# Mutations in an antibody Fv modelled against a PqqD family chaperone

The starting design is an antibody Fv that sits against both helices and strands of its target, an HPr-rel-A system PqqD family peptide chaperone from a Chloroflexota bacterium. All structures and binding effects described here come from prediction, not from experiment.

Target sequence: MDVARDRPKGREDISEELIDQDLFLYDEGTGAVHQLNSGAAMVWLLCDGAKDVAAIVEEILQSSTAEPEQVLTDVQNALQMFDELGLLANE

Starting design: VH: QVQLVQSGAEVKKPGASVKVSCKASGYSFTSSQINWVRQATGQGLEWMGGMIIFLSFPGYAQKFQGRVTMTTNTAISTAYMELSSLRSEDTAVYYCVRQPLALRNRRKRNREEPWGQGTLVTVSS VL: QSVLTQPPSASGTPGQRVTISCSGSSSNIGAYAVSWYQQLPGTAPKLLIYSNNKRPSGVPDRFSGSKSGTSASLAIGGLQSEDEADYYCAAKDRSLAVYNVFGGGTRLTVL

Predicted complex (target, then binder):
């Protein structure tokens, strides 16, 4: 699976549910449940297939006091996690 | 029944600020986003910004960056939009709009997107 | 100047099919789903079409949407007098910090 996707997109067949303040992803095919903290949830919601990594980072920076390099690192780590969990759509 | 009820009309002088409230009922407030849209008399719709509620994550249109602040009080299911340094061209009806999170869910229910009734803000000297 | 371009007006007679165009760019309609809003006189807008071609509950099936490339179209079949309203297209735009851009609106008159 290509970790460095041009415009990452979450799989459309993943169910999403907000419980308390955490976003839960459910993969019906595997039965897996993934709990995302608010940072990972933000990246997930921005994985719409139309934004590259730079655009995702820029969007987060509009509402964050974190340093740009830290936001980039966090975004890249979240995307790698999504890819390893099989949550991103191919192409 | 899903409803968004906004605060009443306001008259302001140039340079002042206005804060419009939008109280939600009939749905989970935190599992959505609230957008703010304005419409000057006889004009089209203009998106001002929005907030993903559970993340406290606002996004503002560039035209309003620096003059607009969007906040919430989740305990009373209320969203707020504050616009500062008002000018006569800010005279408009201001709407809040609820949108479900842009989620990818094959079991997703019918999309509901209620609009508030609108709040007329008049800026005149 | 609206980011999305719509004709300023359209008209038809009862029973006719009318289409309203919406032209954008690769940064908006070309990349994101299109929504359509109906605004009856003196009222708040309401969602008419989402995800290019889907209707919310309560919207009659004579309303349909489509998208091709950087353009979208709203079609109203079996035109009725209560369809007289302003219609707006909308989409996200990736070249702007904003999540939504609107068309300038089309005033539909039912003759």
């Amino acid at each position: 699976m290509d970790v460095a996707r041009d415009r990452p997109k979450g799989r459309e067949d993943i169910s999403e549910e907000l419980i308390d303040q955490d976003l839960f992803l459910y993969d019906e095919g595997t039965g897996a449940v993934h709990q995302l903290n608010s940072g990972a949830a933000m990246v997930w919601l921005l994985c719409d297939g139309a934004k590259d990594v730079a655009a995702i980072v820029e969007e987060i920076l509009q509402s964050s006091t974190a340093e740009p390099e830290q936001v980039l690192t966090d975004v890249q780590n979240a995307l790698q996690m999504f890819d390893e969990l099989g949550l991103l759509a191919n192409e | 029944q899903v409803q968004l009820v906004q605060s009443g009309a306001e008259v302001k002088k140039p340079g002042a600020s206005v804060k419009v409230s939008c109280k939600a009922s009939g749905y989970s407030f935190t599992s959505s986003q609230i957008n703010w849209v304005r419409q000057a008399t006889g004009q089209g719709l203009e998106w001002m910004g929005g907030m993903i509620i559970f993340l406290s994550f606002p996004g503002y249109a560039q035209k309003f960056q620096g003059r607009v602040t969007m906040t919430t009080n989740t305990a009373i299911s209320t969203a707020y939009m504050e616009l500062s340094s008002l000018r006569s061209e800010d005279t408009a009806v201001y709407y809040c709009v609820r949108q479900p999170l842009a989620l990818r869910n094959r079991r997703k229910r019918n999309r509901e997107e209620p609009w508030g009734q609108g709040t007329l803000v008049t800026v005149s000297s | 100047q609206s980011v999305l371009t719509q004709p300023p007006s359209a008209s038809g007679t009862p029973g006719q099919r009318v289409t309203i165009s919406c032209s954008g760019s690769s940064s908006n309609i070309g990349a994101y789903a299109v929504s359509w809003y109906q605004q009856l006189p003196g009222t708040a807008p309401k969602l008419l079409i989402y995800s290019n071609n889907k209707r919310p509950s309560g919207v009659p099936d004579r309303f349909s949407g489509s998208k091709s490339g950087t353009s979208a179209s709203l079609a109203i079949g079996g035109l009725q007098s209560e369809d007289e309203a302003d219609y707006y297209c909308a989409a996200k735009d990736r070249s702007l910090a904003v999540y939504n851009v609107f068309g300038g609106g089309t005033r539909l008159t039912v003759l």

Binder residues carry HC (heavy chain) or LC (light chain), and unmarked residues belong to the target. Numbering is sequential along each chain.

In CDR-H2, HC Ile52, Phe54, Leu55 and Phe57 cover a largely nonpolar patch around Leu18, Ala41, Met42 and Leu45. In CDR-H3, HC Arg104 and Arg107 form salt bridges with Glu16 and Glu28. LC Tyr32 meets the loop bearing Asp48, Ala50 and Lys51. Each mutant is built on and compared with the incumbent, the best design so far.

## 1. HC Phe57 and Pro58

Isoleucine goes in place of HC Phe57, which rests on Met42, Glu59, Ile60 and Ser63, and leucine in place of HC Pro58, whose backbone hydrogen-bonds to Ser63. The pair is predicted to weaken binding and is dropped. No reliable binding mode emerges, perhaps because isoleucine cannot cover the helical surface as the ring does.

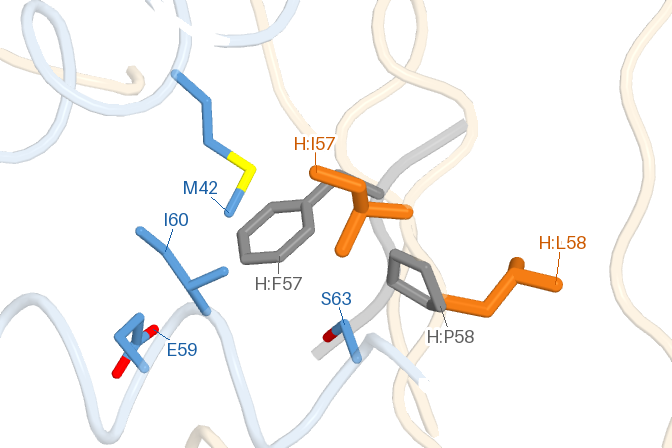
Isoleucine and leucine (orange) in place of HC Phe57 and Pro58 (gray), with target Met42, Glu59, Ile60 and Ser63 (blue). In every panel, a dashed line is a polar contact in that particular model; only those that persist from model to model count as bonds in the text.

## 2. HC Ala102 and LC Ala97

This mutant has proline in place of HC Ala102, which grazes Leu45, and methionine in place of LC Ala97, which grazes Glu59 and Gln62. It is strongly favored by the calculation and becomes the incumbent. The proline packs against Leu45, while the methionine reaches Leu46 and hydrogen-bonds to Glu59 through its backbone. Fuller burial of the leucines probably explains the gain, though the mutations' shares are unknown.

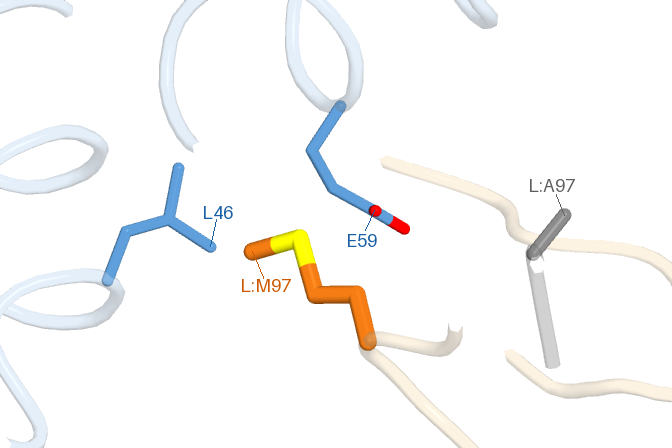
Methionine in place of LC Ala97, near Leu46 and Glu59.

## 3. HC Thr30 and Arg104

Isoleucine is tried in place of HC Thr30, which brushes Leu18, with tyrosine in place of HC Arg104, which pairs with Glu16 and hydrogen-bonds to the backbone of Trp44 and Cys47. The combination is predicted to be harmful, so the incumbent stays. Isoleucine meets Leu18 and tyrosine lies against Glu16 and Glu17, but this packing apparently cannot repay the arginine's lost salt bridge and hydrogen bonds.

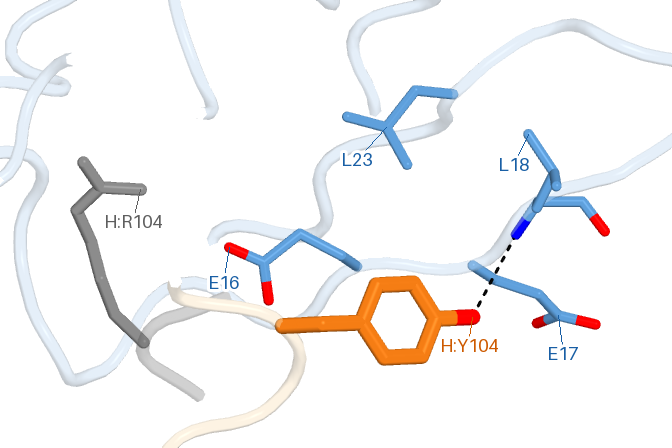
Tyrosine in place of HC Arg104, near Glu16, Glu17, Leu18 and Leu23.

## 4. HC Pro102, Arg104 and Asn105

The mutations are methionine in place of HC Pro102, isoleucine in place of HC Arg104 and serine in place of HC Asn105. The old residues hold Leu45, Glu16 and the Ser15–Glu16 strand, respectively. Predicted binding weakens sharply, and none is kept. The binder shifts, methionine turns to Glu16, and the other two make no lasting contact. Losing the arginine's polar network is again a likely contributor.

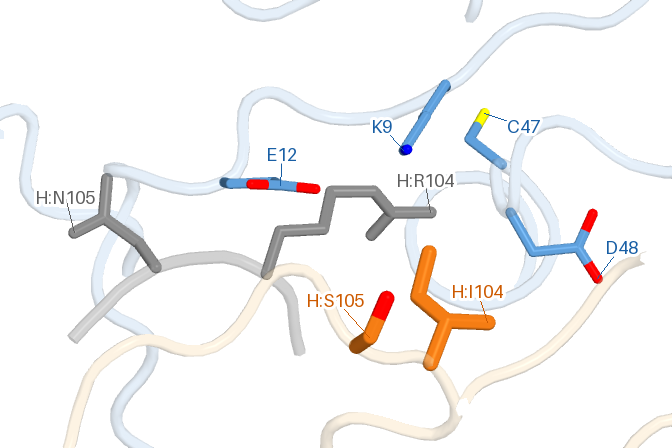
Isoleucine and serine in place of HC Arg104 and Asn105, with Lys9, Glu12, Cys47 and Asp48.

## 5. HC Pro58, HC Leu103 and LC Tyr32

Leucine in place of HC Pro58 accompanies aspartate in place of HC Leu103 and asparagine in place of LC Tyr32. The outgoing residues touch Ser63, Glu16 and the Ala50–Lys51 pair, in that order. The calculation strongly disfavors this mutant, which is discarded. Its placement is uncertain, and repulsion between the aspartate and Glu16 is one plausible cause.

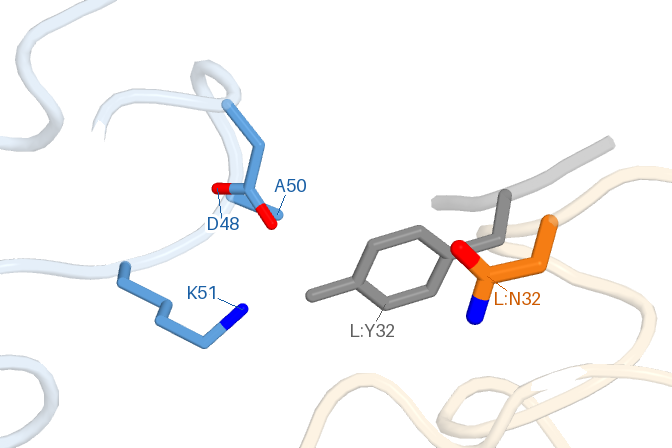
Asparagine in place of LC Tyr32, near Asp48, Ala50 and Lys51.

## 6. HC Pro102 and Leu103

Alanine returns in place of HC Pro102, which lies on Leu45, and proline goes in place of HC Leu103, which lies on Glu16. The pair is predicted to be very harmful and is not retained. The model finds no dependable complex. Since the starting design docks with that alanine, the new proline is suspect, possibly because it distorts the loop beside HC Arg104.

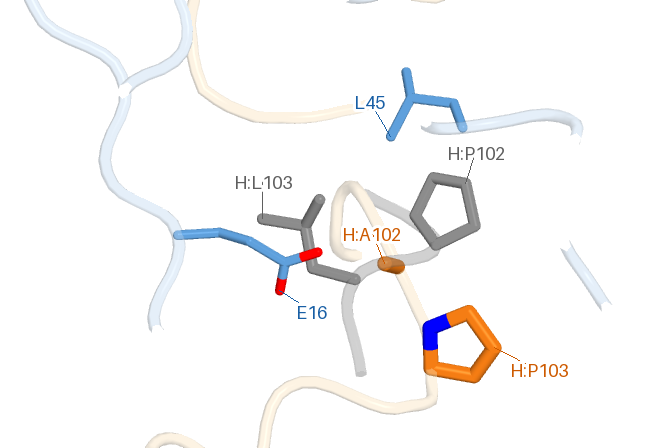
Alanine and proline in place of HC Pro102 and Leu103, with Glu16 and Leu45.

## 7. HC Phe54 and LC Ala31

Here glycine stands in place of HC Phe54, which covers Leu18, Ala41 and Leu45, and proline in place of LC Ala31, which skims Ala50. Binding is predicted to weaken, leaving the incumbent unchanged. Proline settles on Ala50, but glycine only brushes Leu18, Asp20 and Gln21. HC Leu55 picks up Leu18 and Ala41, apparently without making up for the ring.

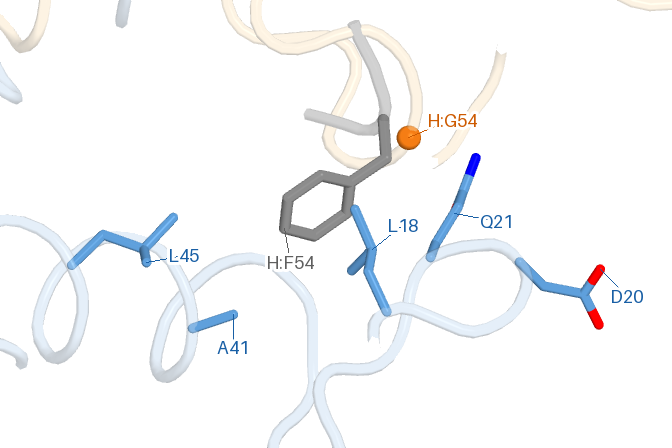
Glycine in place of HC Phe54, near Leu18, Asp20, Gln21, Ala41 and Leu45.

## 8. HC Pro58 and LC Arg94

Tyrosine goes in place of HC Pro58, at Ser63, and methionine in place of LC Arg94, which hydrogen-bonds to the Ala50 backbone and sits close to Arg7. The mutations are predicted to be helpful, and both pass into the new incumbent. Tyrosine preserves the Ser63 contacts and methionine packs against Ala50. Relief of the like-charge repulsion with Arg7 may account for the gain.

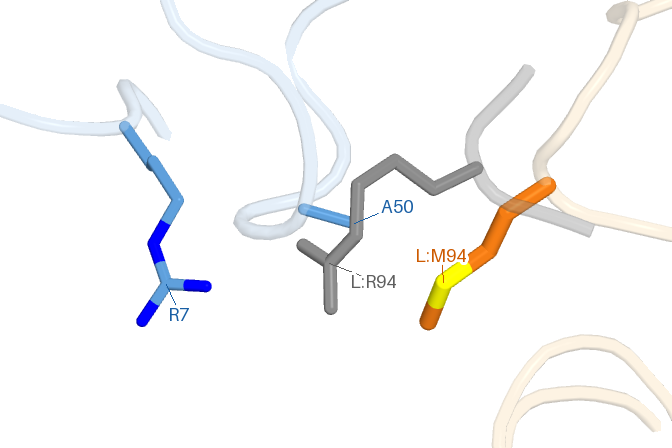
Methionine in place of LC Arg94, near Arg7 and Ala50.

## 9. HC Phe57, HC Leu103 and LC Tyr32

This mutant carries threonine in place of HC Phe57, glutamate in place of HC Leu103 and leucine in place of LC Tyr32. The originals contact Met42, Glu59 and Ser63; Glu16; and Asp48, respectively. A large loss of binding is predicted, and the mutant is set aside. It cannot be placed with confidence. Both the missing ring over Met42 and an acid beside Glu16 could contribute.

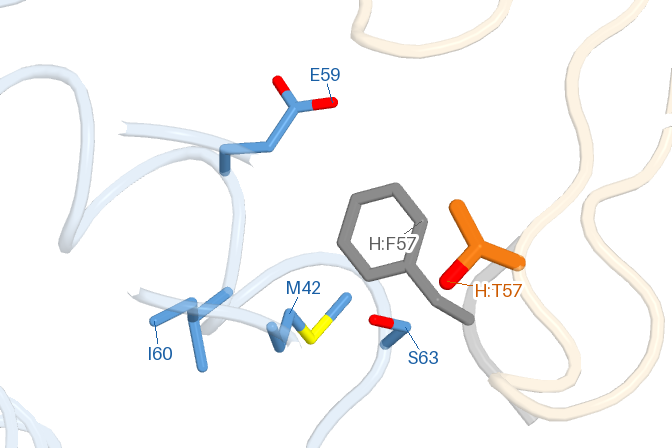
Threonine in place of HC Phe57, near Met42, Glu59, Ile60 and Ser63.

## 10. HC Ile53, Ser56 and Asn105

Valine is introduced in place of HC Ile53, glutamate in place of HC Ser56 and arginine in place of HC Asn105. The isoleucine has no stable contact, the serine's backbone bonds to Ser63, and the asparagine meets Ser15 and Glu16. The set is predicted to strengthen binding and becomes the incumbent. Valine stays clear of the target and glutamate only skims Ser63. Arginine extends along Asp13, Ile14 and Ser15 and pairs backbone to backbone with Glu16. Its length and charge suit this acidic stretch, making it the likeliest contributor.

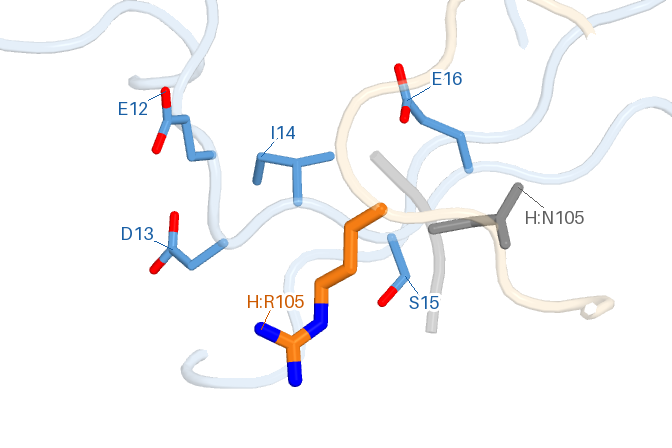
Arginine in place of HC Asn105, alongside Glu12 through Glu16.

## 11. HC Glu56 and Tyr58

Aspartate goes in place of HC Glu56, which skims Ser63, and arginine in place of HC Tyr58, whose backbone bonds to Gln62 and Ser63. The mutant is heavily disfavored by the calculation and goes no further. Neither new residue holds the target, and HC Arg107 loses its bonds to Glu16 and Glu28. Releasing the helix end may loosen the wider interface.

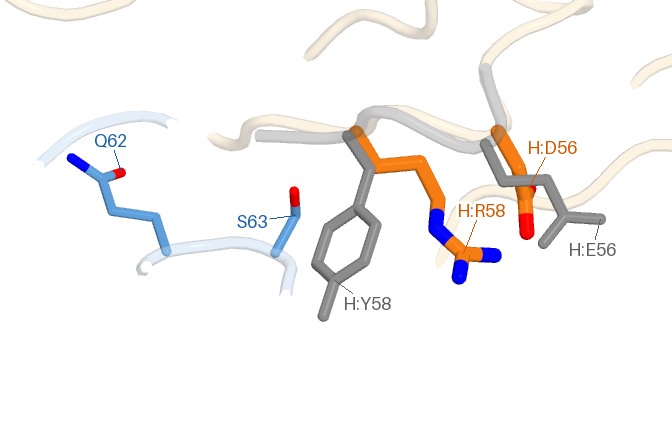
Aspartate and arginine in place of HC Glu56 and Tyr58, near Gln62 and Ser63.

## 12. LC Tyr32 and Ser95

Leucine in place of LC Tyr32, now only brushing Asp48, is combined with threonine in place of LC Ser95, which brushes Glu59. Weaker binding is predicted, and the incumbent stands. Leucine loses contact, threonine behaves like serine, and CDR-H3 gives up some packing at Gly10, Asp13 and Ser15. The small local changes do not readily explain the result.

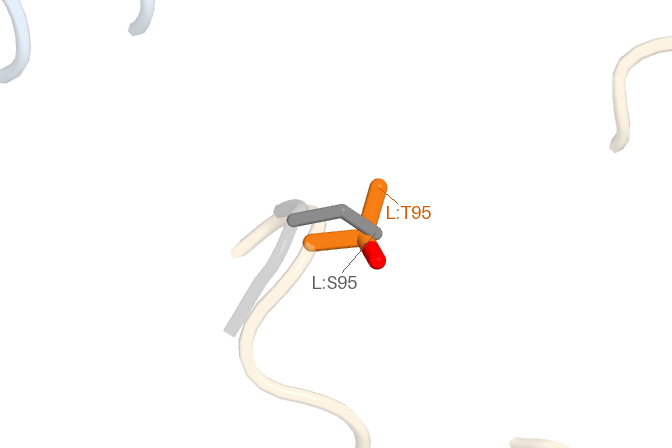
Threonine in place of LC Ser95, with no target residue close enough to draw.

## 13. HC Lys108 and LC Met94

The mutant places glycine in place of HC Lys108, which grazes Glu17, and arginine in place of LC Met94, which rests on Ala50. These changes are predicted to be harmful and are not adopted. Glycine makes no stable contact, and arginine merely brushes Lys51. As in mutant 8, this suggests that a neutral side chain suits a spot near basic residues.

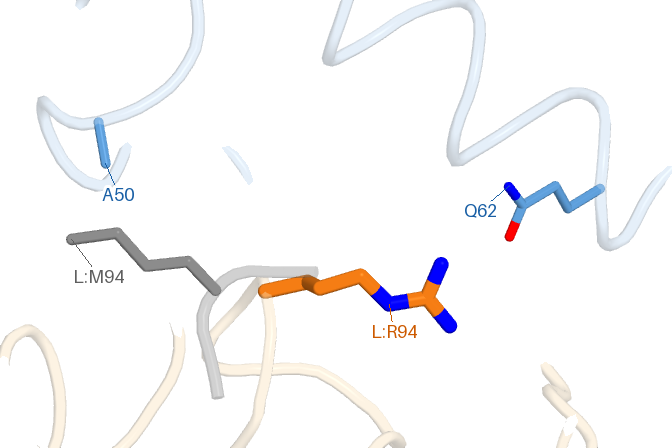
Arginine in place of LC Met94, with Ala50 and Gln62.

## 14. HC Gly59, HC Leu103 and LC Leu96

Serine goes in place of HC Gly59, glutamate in place of HC Leu103 and isoleucine in place of LC Leu96. The glycine skims Gln62, HC Leu103 lies on Glu16, and LC Leu96 packs against Glu59 and Gln62. The mutant is predicted to weaken binding greatly and is dropped. Serine still skims Gln62, isoleucine only grazes Glu59, and glutamate leaves Glu16. Charge repulsion fits every acid tried there, although none is tested alone.

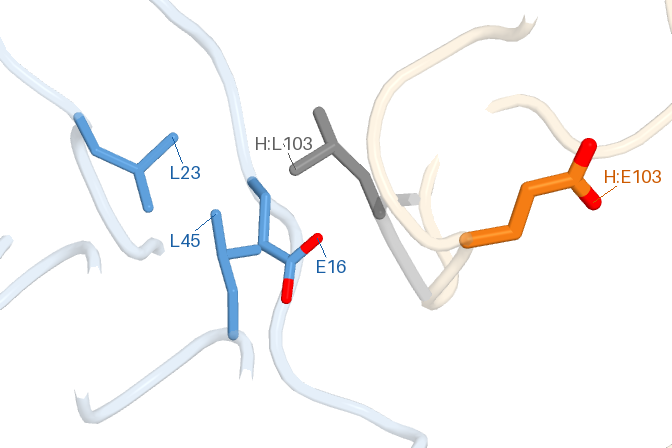
Glutamate in place of HC Leu103, near Glu16, Leu23 and Leu45.

## 15. HC Phe54 and Arg105

Isoleucine is tested in place of HC Phe54, which covers Leu18 and Ala41, with glycine in place of HC Arg105, which runs from Asp13 to Glu16. The calculation disfavors the pair, and neither is kept. Isoleucine retains Leu18 but trades Ala41 for polar Asp20 and Gln21, while glycine only grazes Glu16. Both sites probably lose useful packing.

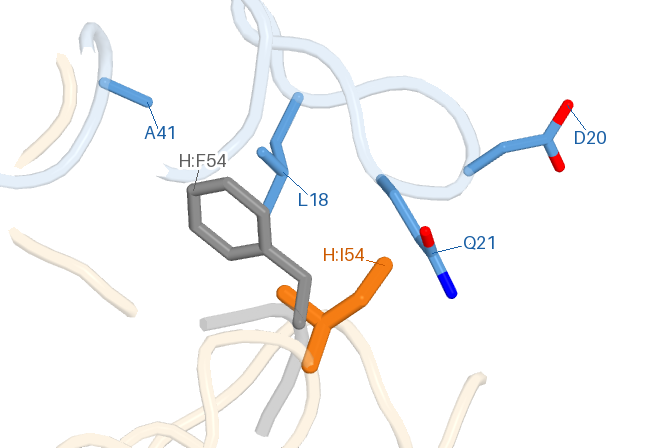
Isoleucine in place of HC Phe54, near Leu18, Asp20, Gln21 and Ala41.

## 16. HC Tyr58, HC Arg105 and LC Met97

Starting residues return: proline in place of HC Tyr58, asparagine in place of HC Arg105 and alanine in place of LC Met97. The outgoing residues engage Gln62 and Ser63; Asp13 through Glu16; and Leu45 and Leu46, respectively. The reversal is predicted to be very harmful, so the incumbent remains. Some backbone hydrogen bonds survive, but these positions lose Gln62, Asp13, Ile14 and both leucines. The shorter side chains apparently reach too little of the target.

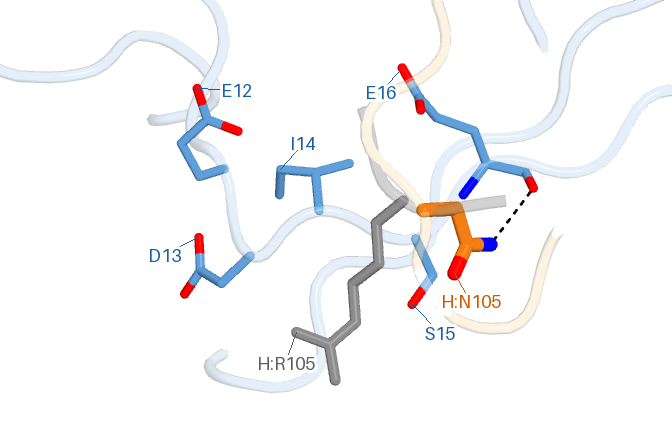
Asparagine in place of HC Arg105, alongside Glu12 through Glu16.

## The resulting design

Mutant 10 is the best design overall, with a confidently modelled interface and much stronger predicted binding than the start. It carries HC Val53, Glu56, Tyr58, Pro102 and Arg105, plus LC Met94 and Met97.

Final design: VH: QVQLVQSGAEVKKPGASVKVSCKASGYSFTSSQINWVRQATGQGLEWMGGMIVFLEFYGYAQKFQGRVTMTTNTAISTAYMELSSLRSEDTAVYYCVRQPLPLRRRRKRNREEPWGQGTLVTVSS VL: QSVLTQPPSASGTPGQRVTISCSGSSSNIGAYAVSWYQQLPGTAPKLLIYSNNKRPSGVPDRFSGSKSGTSASLAIGGLQSEDEADYYCAAKDMSLMVYNVFGGGTRLTVL

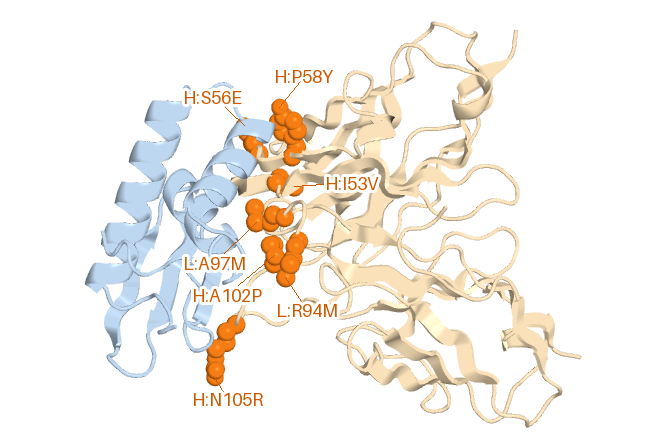
The final complex, with the target pale blue, the binder pale orange and side chains that differ from the start as orange spheres.

## What the predictions favor against this target

Because the mutations come in groups, these preferences are inferences. Along the acidic strand, the predictions favor long, basic side chains: HC Arg104 bridging Glu16 and the backbone of Trp44 and Cys47, HC Arg105 following Asp13 to Glu16, and HC Arg107 pairing with Glu17 and Glu28.

On the helical face they favor bulky nonpolar residues: HC Phe54 on Leu18 and Ala41, HC Leu55 and Phe57 on Met42, and LC Met97 on Leu45 and Leu46, with proline at HC 102. HC Tyr58 and LC Leu96 hold the helix end around Gln62, and neutral LC Met94 suits Ala50.

The changes to avoid are an acid or proline in place of HC Leu103, loss of the CDR-H3 arginines, smaller residues in place of either CDR-H2 phenylalanine, leucine or arginine at HC 58, and a positive charge at LC 94. Every mutant lacking LC Tyr32 is also disfavored, though that residue's role is unclear.